# Substitutions in a minibinder against a Streptomyces anti-sigma factor antagonist

The target was an anti-sigma factor antagonist from Streptomyces.

Target sequence: MPETHEPSAPAPAAGPTVLALPGEIDLATVPALSARLDALTARPRPDLVLDLRPTEFIDCAGLGVLCRARNRVLARRGRLRLVTDSARFLRMLRVTGLGGVFEVQPRLPDLPAGTYSRC

Starting binder sequence: MTVIVDLRFPPGADARRIAEHNKSGIADVLRAQPGYRVRVTVTVDEARRRARITVRSNMPEERMRRAVREYIAQFVETYGPKIRFEVRPA

Modelled complex:
Amino acid sequence: MPETHEPSAPAPAAGPTVLALPGEIDLATVPALSARLDALTARPRPDLVLDLRPTEFIDCAGLGVLCRARNRVLARRGRLRLVTDSARFLRMLRVTGLGGVFEVQPRLPDLPAGTYSRC
Amino acid sequence: MTVIVDLRFPPGADARRIAEHNKSGIADVLRAQPGYRVRVTVTVDEARRRARITVRSNMPEERMRRAVREYIAQFVETYGPKIRFEVRPA
């Protein structure tokens, strides 16, 4: 049996895993990001928040990585949320047929301390 | 429904890497759309600097072709302006 579930003390309800994605999400940065997201979604019911507010640029390669993460999350009955109010990004989603596909919100959800991390 | 992407590469381009990247990206984008099963395959002819990506899905052909064309066009514009491509139904 894979240890090491620690069942003797009930954990508080866990908040989502939050990952900020500063800078460019493009062909040069996608391999590292994809590996990170594959790891974060390799568990049952992953609950992931990707904060795109510090993202300065994202293109089709970046969009592919976000779609991959979403596909993996949904296959595991999890939840993926994107945080952004970028009109350009929302327009990119619409023209590529992804309007309404992602759960998008303008601000982070309320979070327990210590759940936020940067990529 | 089947959509074909034919790619022609300039000398010096890494045709296999580019074709495999676009195969994976197209698959991921199309699979994110609800209610569709998607299979994407690629063949690469390095000697002739050509590749073919084949996209099969239960998605309506026009919707599939448009999404695939949008993906490839943006990639070529951003990363490979001398790559030629055609997107067509089988």
């Amino acid at each position: 049996m894979p240890e090491t579930h620690e069942p003797s003390a009930p954990a508080p309800a866990a908040g989502p895993t939050v990952l900020a994605l500063p800078g460019e999400i493009d062909l040069a940065t996608v391999p590292a990001l994809s590996a990170r997201l594959d790891a974060l979604t390799a568990r049952p019911r992953p609950d992931l928040v990707l904060d795109l507010r510090p993202t300065e640029f994202i293109d089709c390669a970046g969009l592919g990585v976000l779609c991959r993460a979403r596909n993996r999350v949904l296959a595991r009955r999890g939840r993926l949320r994107l945080v952004t109010d970028s009109a350009r990004f929302l327009r990119m989603l619409r023209v590529t047929g992804l309007g309404g596909v992602f759960e998008v919100q303008p601000r982070l959800p309320d979070l327990p301390a210590g759940t936020y991390s940067r990529c | 429904m089947t959509v074909i992407v034919d790619l022609r590469f300039p000398p010096g381009a890494d045709a296999r890497r580019i074709a495999e990247h676009n195969k994976s990206g197209i698959a991921d984008v199309l699979r994110a759309q609800p209610g569709y099963r998607v299979r994407v395959t690629v063949t690469v002819d390095e000697a002739r600097r050509r590749a073919r990506i084949t996209v099969r899905s239960n998605m309506p052909e026009e919707r599939m072709r448009r999404a695939v064309r949008e993906y490839i066009a943006q990639f070529v514009e951003t990363y490979g302006p001398k790559i030629r491509f055609e997107v067509r139904p089988a």

All structures and binding effects described here were predicted by computation, not measured.

## V29F

With V29F in place, the binder was predicted to bind worse than the starting sequence, which remained the reference. In the binder's first helix, V29 had packed against target C67 and L98. Phenylalanine gave no reliable pose, perhaps because its ring needed more room.

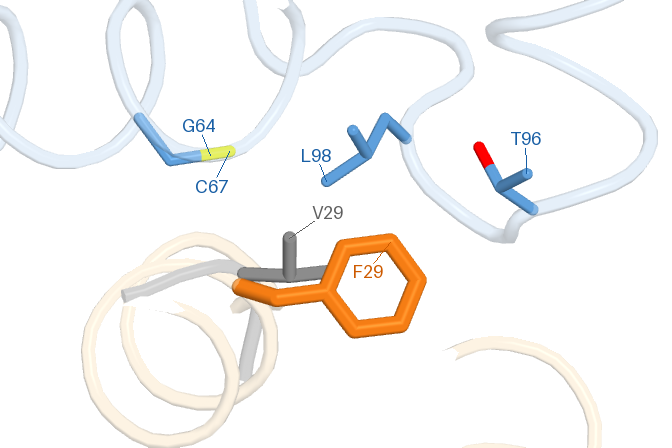
V29F beside target G64, C67, T96 and L98, with the old side chain gray, the new one orange and target residues blue. Each close-up shows one of several predicted models, with close polar atoms joined by dashes; the discussion ignores those that don't recur across predictions.

## E70A

The binder bearing E70A outperformed the reference in the prediction and replaced it. In the second helix, glutamate had only grazed target V95, whereas alanine packed against V95 and T96. A small, uncharged side chain probably suited their methyl groups better.

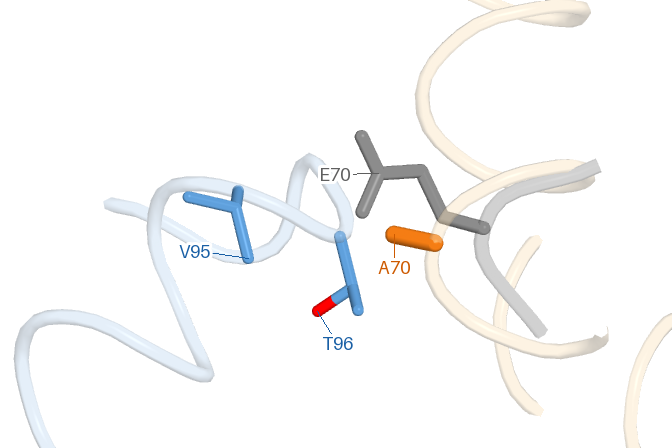
E70A beside target V95 and T96.

## Y79R

Making Y79R lowered predicted binding. This second-helix tyrosine had packed against target L27 and D59, hydrogen-bonding to D59 and the L27 backbone. The arginine design could not be placed with confidence, suggesting that the site favored a ring with a hydroxyl.

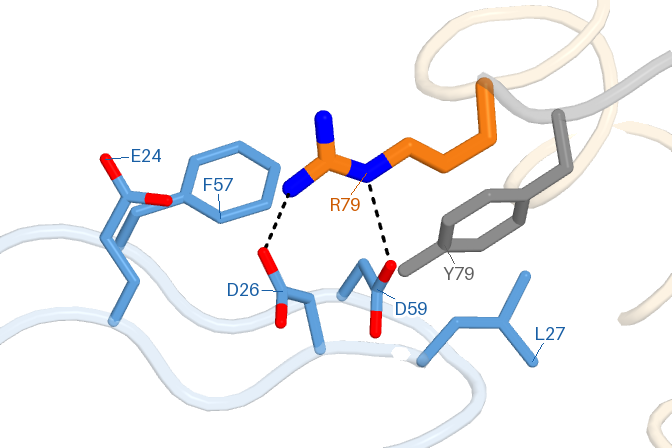
Y79R near target D26, L27 and D59.

## A32I

A32I was estimated to diminish binding greatly. In the first helix, A32 had rested against target C67, with backbone hydrogen bonds to target R70 and N71. No dependable pose emerged with isoleucine; so close an approach probably left little space for branching.

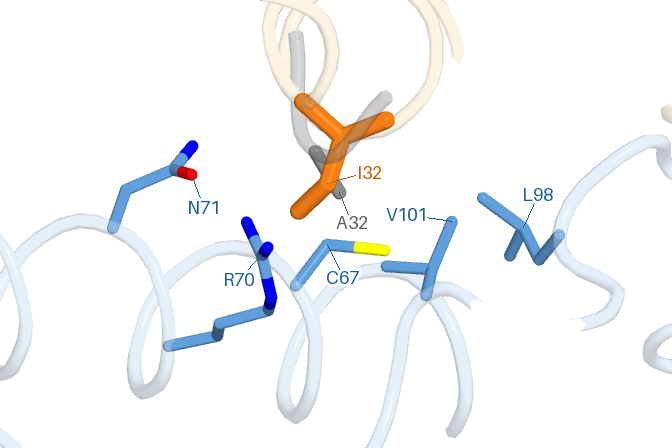
A32I beside target C67, R70 and N71.

## F75Y

For F75Y, the prediction was little or no change, and F75 was retained. Either ring packed against target C60 from the second helix, so the added hydroxyl apparently offered nothing.

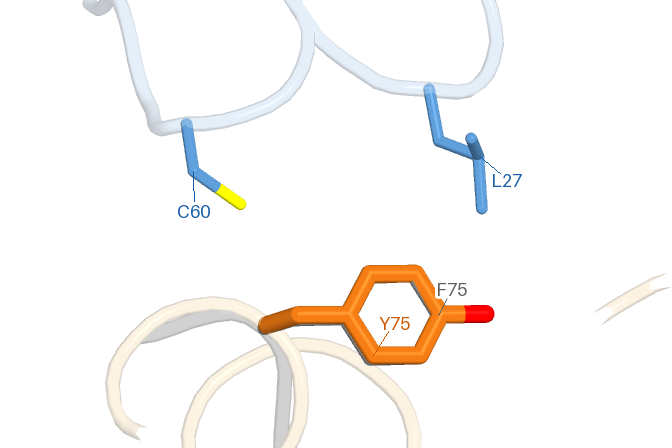
F75Y with target L27 and C60.

## Q74R

All told, the Q74R design was predicted to bind more weakly. From the second helix, glutamine had packed against target D59 and C60 and hydrogen-bonded to the C60 backbone. Arginine gave these up for contact with target M92, seemingly a poor exchange.

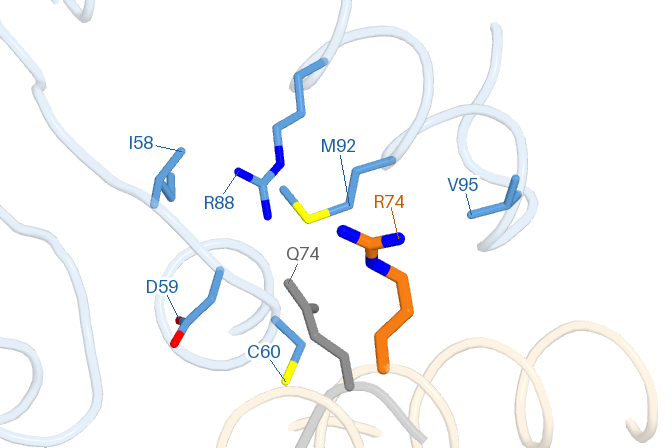
Q74R among target D59, C60, R88 and M92.

## Q33F

With Q33F in place, predicted binding was far better, and this design became the reference. The binder's loop glutamine had touched target G97 and hydrogen-bonded to its backbone; phenylalanine packed against both G97 and L98. Covering this nonpolar patch plausibly outweighed the lost bond. Elsewhere, binder D28 gained contact with target G64, while binder V29 lost target L98.

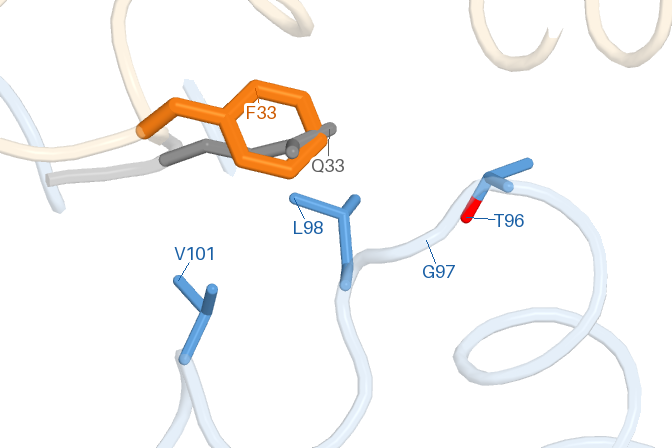
Q33F beside target G97, L98 and V101.

## Q74M

The binder bearing Q74M was predicted to outperform the reference and was carried forward. Methionine lost the contact with target D59 and the hydrogen bond to target C60, but packed against both C60 and M92. Its flexible, nonpolar chain seemed well suited to these sulfur-containing neighbors.

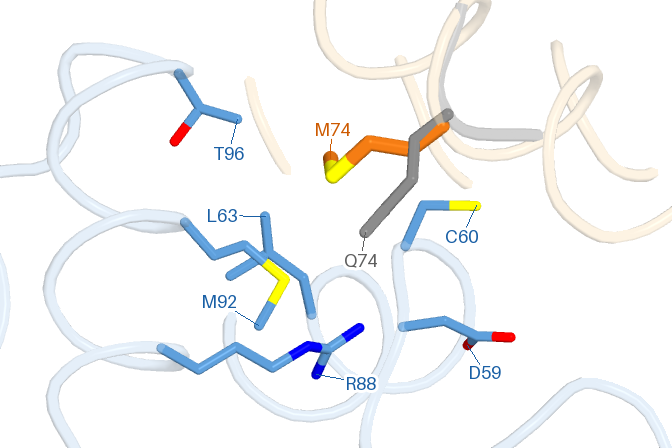
Q74M among target D59, C60 and M92.

## M74R

Making M74R sent predicted binding sharply down. Arginine kept contact with target C60 but lost M92. Having now fared worse than both glutamine and methionine, it appeared too long or unsuitably charged for this site.

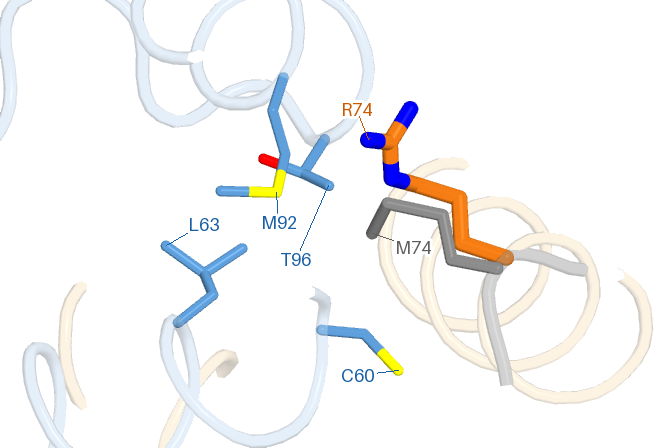
M74R near target C60, L63 and M92.

## V55A + T78R

V55A + T78R was estimated to boost binding, and both substitutions entered the reference. In the second helix, T78 had only brushed target D59; arginine formed salt bridges with target D26 and D59 and packed against F57 and D59. Binder position 55, in the third strand, made no consistent target contact before or after. Charge pairing was a plausible explanation, although neither substitution was tested alone.

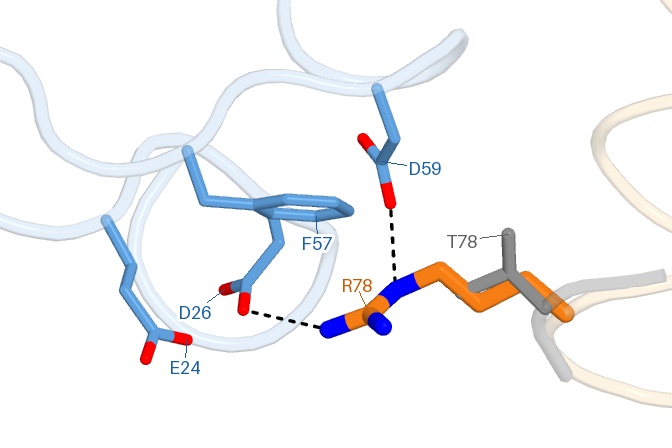
T78R with target E24, D26, F57 and D59.

## A67L + F75R

For A67L + F75R, the prediction was much worse binding. In the second helix, A67 had scarcely reached target T96, and F75 had packed against target C60. The design yielded no trustworthy pose. Crowding by leucine, a charge replacing the ring, or both could have been responsible.

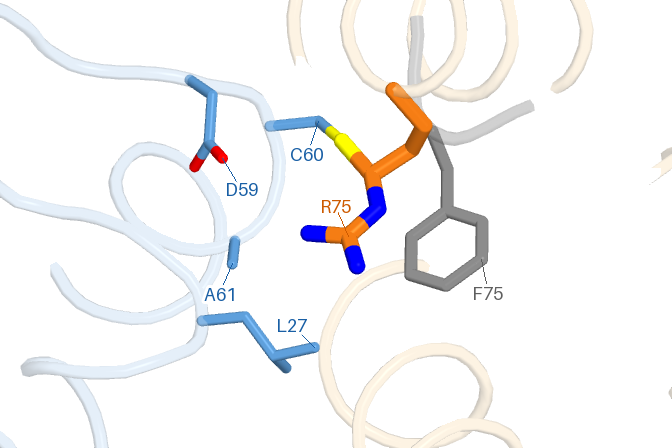
F75R near target L27, D59, C60 and A61.

## R31P

Overall, the R31P design was expected to bind far more weakly. Arginine had merely grazed target N71, and proline made no stable contact, but the interface shifted. Binder D28 exchanged target R68 and N71 for G64, binder V29 exchanged target C67 for L63, and binder R78 gained a salt bridge with target E24. Proline lacks a backbone amide hydrogen and may have distorted the first helix.

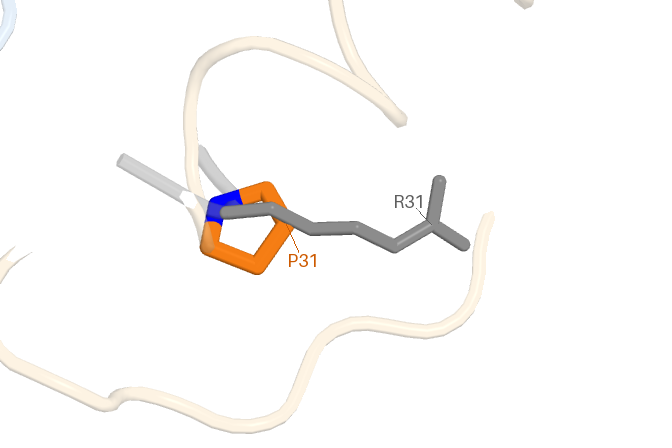
R31P, with the old binder laid onto the new pose and no target residue near enough to draw.

## A32H + Y71F

With A32H + Y71F in place, modelled binding was far worse. Histidine packed against target C67, R70 and V101 but lost alanine's backbone hydrogen bonds to R70 and N71. In the second helix, F71 touched target C60 as tyrosine had. Binder D28 lost target R68 and N71, and binder V29 lost C67, while binder R17 and H21 gained contacts around target L27. Histidine may have displaced the first helix, but its effect could not be separated from that of the missing hydroxyl.

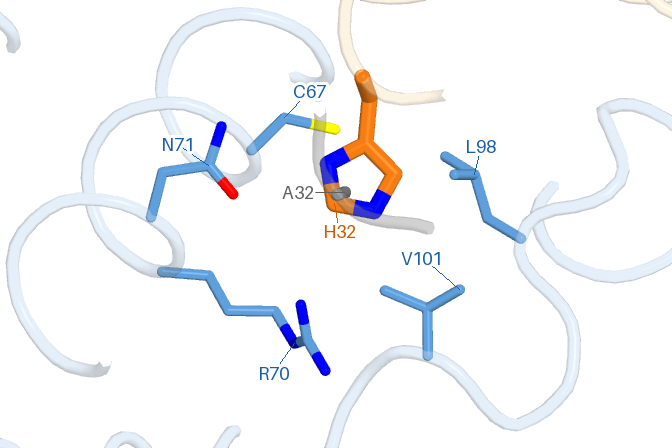
A32H among target C67, R70, N71 and V101.

## V29Y

The binder bearing V29Y underperformed the reference in the prediction. Tyrosine left target C67 to pack against L63, T96 and L98 and hydrogen-bond to the T96 backbone. Binder M74 gained target T96, but binder A70 lost it, and binder R66 lost its hydrogen bonds to the target backbone at R94 and V95. As with phenylalanine, the ring seemed too bulky.

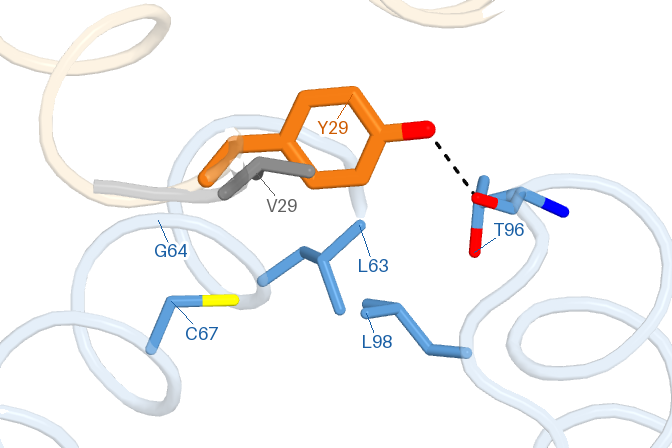
V29Y among target L63, C67, T96 and L98.

## R31M + M74D

Making R31M + M74D left predicted binding about level, and neither substitution was kept. Binder M31 brushed target N71 as arginine had. Binder D74 lost target M92 and sat near the like charge of target D59, but still packed against C60 and gained a hydrogen bond to its backbone. These effects may have cancelled, or one substitution may have offset the other.

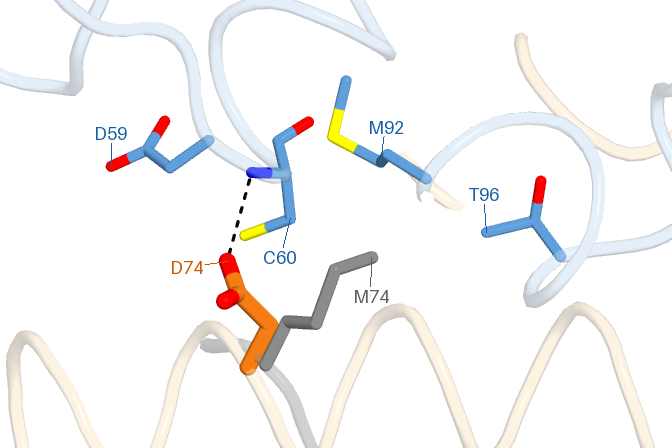
M74D beside target D59, C60 and M92.

## Y71Q

Y71Q was estimated to diminish binding severely. Glutamine still touched target C60, but binder D28 lost target R68 and N71, and binder A32 lost its bond to target R70. Binder R17 and H21 gained contacts with target L27 and D26, respectively. The ring may have helped hold both helices in position against the target.

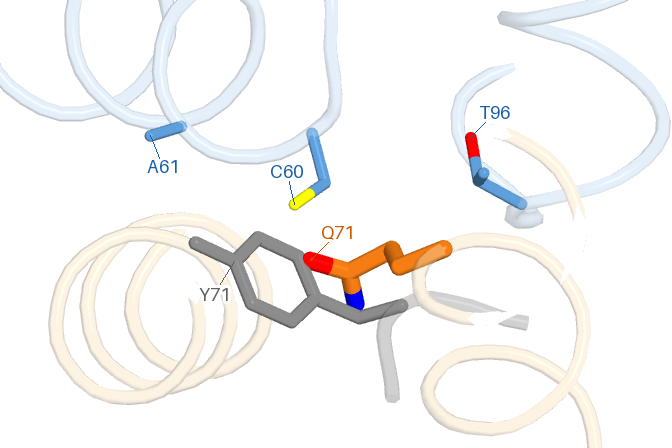
Y71Q near target C60, A61 and T96.

## D28N

For D28N, the prediction was essentially no change, so the reference stood. Both first-helix residues packed against target R68 and hydrogen-bonded through the backbone to target N71, suggesting that the negative charge was dispensable.

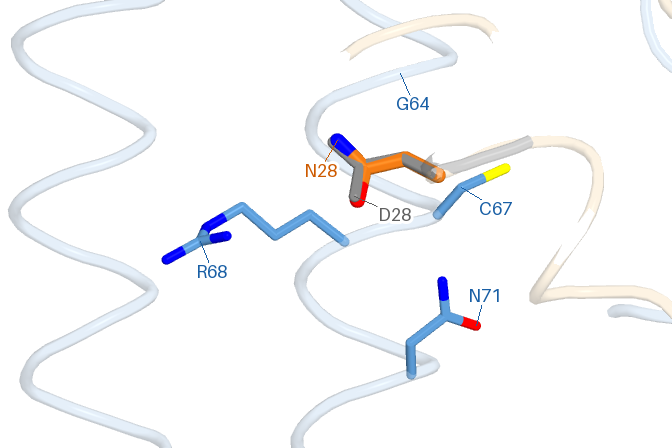
D28N beside target R68 and N71.

## A32W

All told, the A32W design was predicted to bind far more weakly. Alanine had fitted against target C67 with backbone bonds to R70 and N71, whereas tryptophan produced no credible pose. Crowding was again the likely cause.

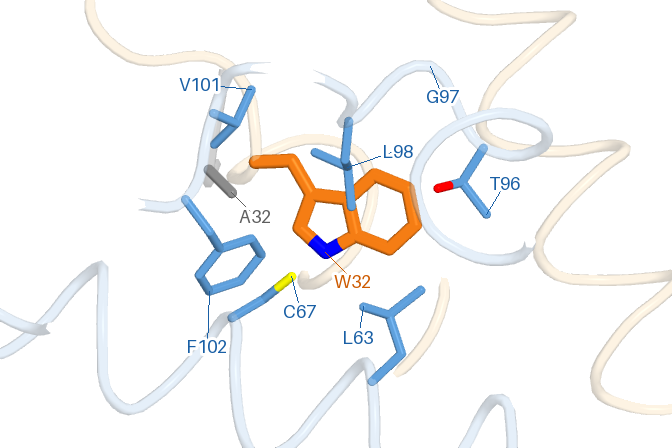
A32W laid onto the earlier design's pose, near target L63, C67, L98 and V101.

## The final design and the target's preferences

The best design combined Q33F + V55A + E70A + Q74M + T78R. It was predicted to bind far better than the starting binder, through a confidently modelled interface.

Final binder sequence: MTVIVDLRFPPGADARRIAEHNKSGIADVLRAFPGYRVRVTVTVDEARRRARITARSNMPEERMRRAVRAYIAMFVERYGPKIRFEVRPA

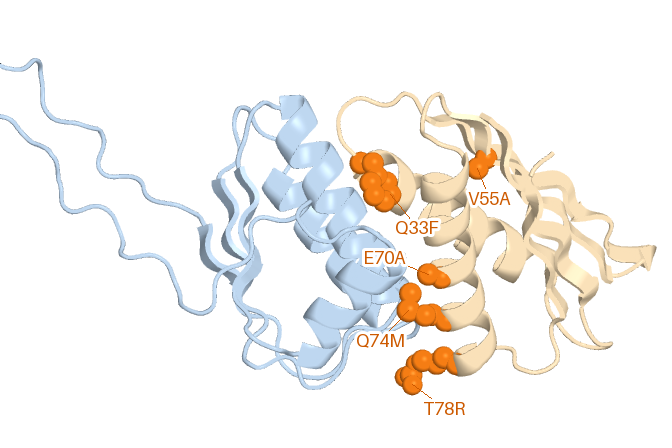
The final complex, with the target pale blue, the binder pale orange and side chains that differ from the start as orange spheres.

The predictions favored nonpolar side chains matched to the available space: binder F33 over target G97 and L98, binder A70 against target V95 and T96, and binder M74 between target C60 and M92. They also favored aromatic rings at binder positions 71 and 75 beside target C60, with phenylalanine or tyrosine serving at 75. Around target D26, L27 and D59, they favored binder Y79 and a positive R78, although the latter was introduced only together with V55A. Binder H21 against target L27 and binder R66 along the backbone of target R94 and V95 completed the interface but were never varied.

Facing target C67, the predictions favored a compact first helix, with valine at 29, alanine at 32 and either aspartate or asparagine at 28. The binder substitutions to avoid were larger residues at 29 or 32, proline at 31, glutamine at 71, and arginine at 74 or 79.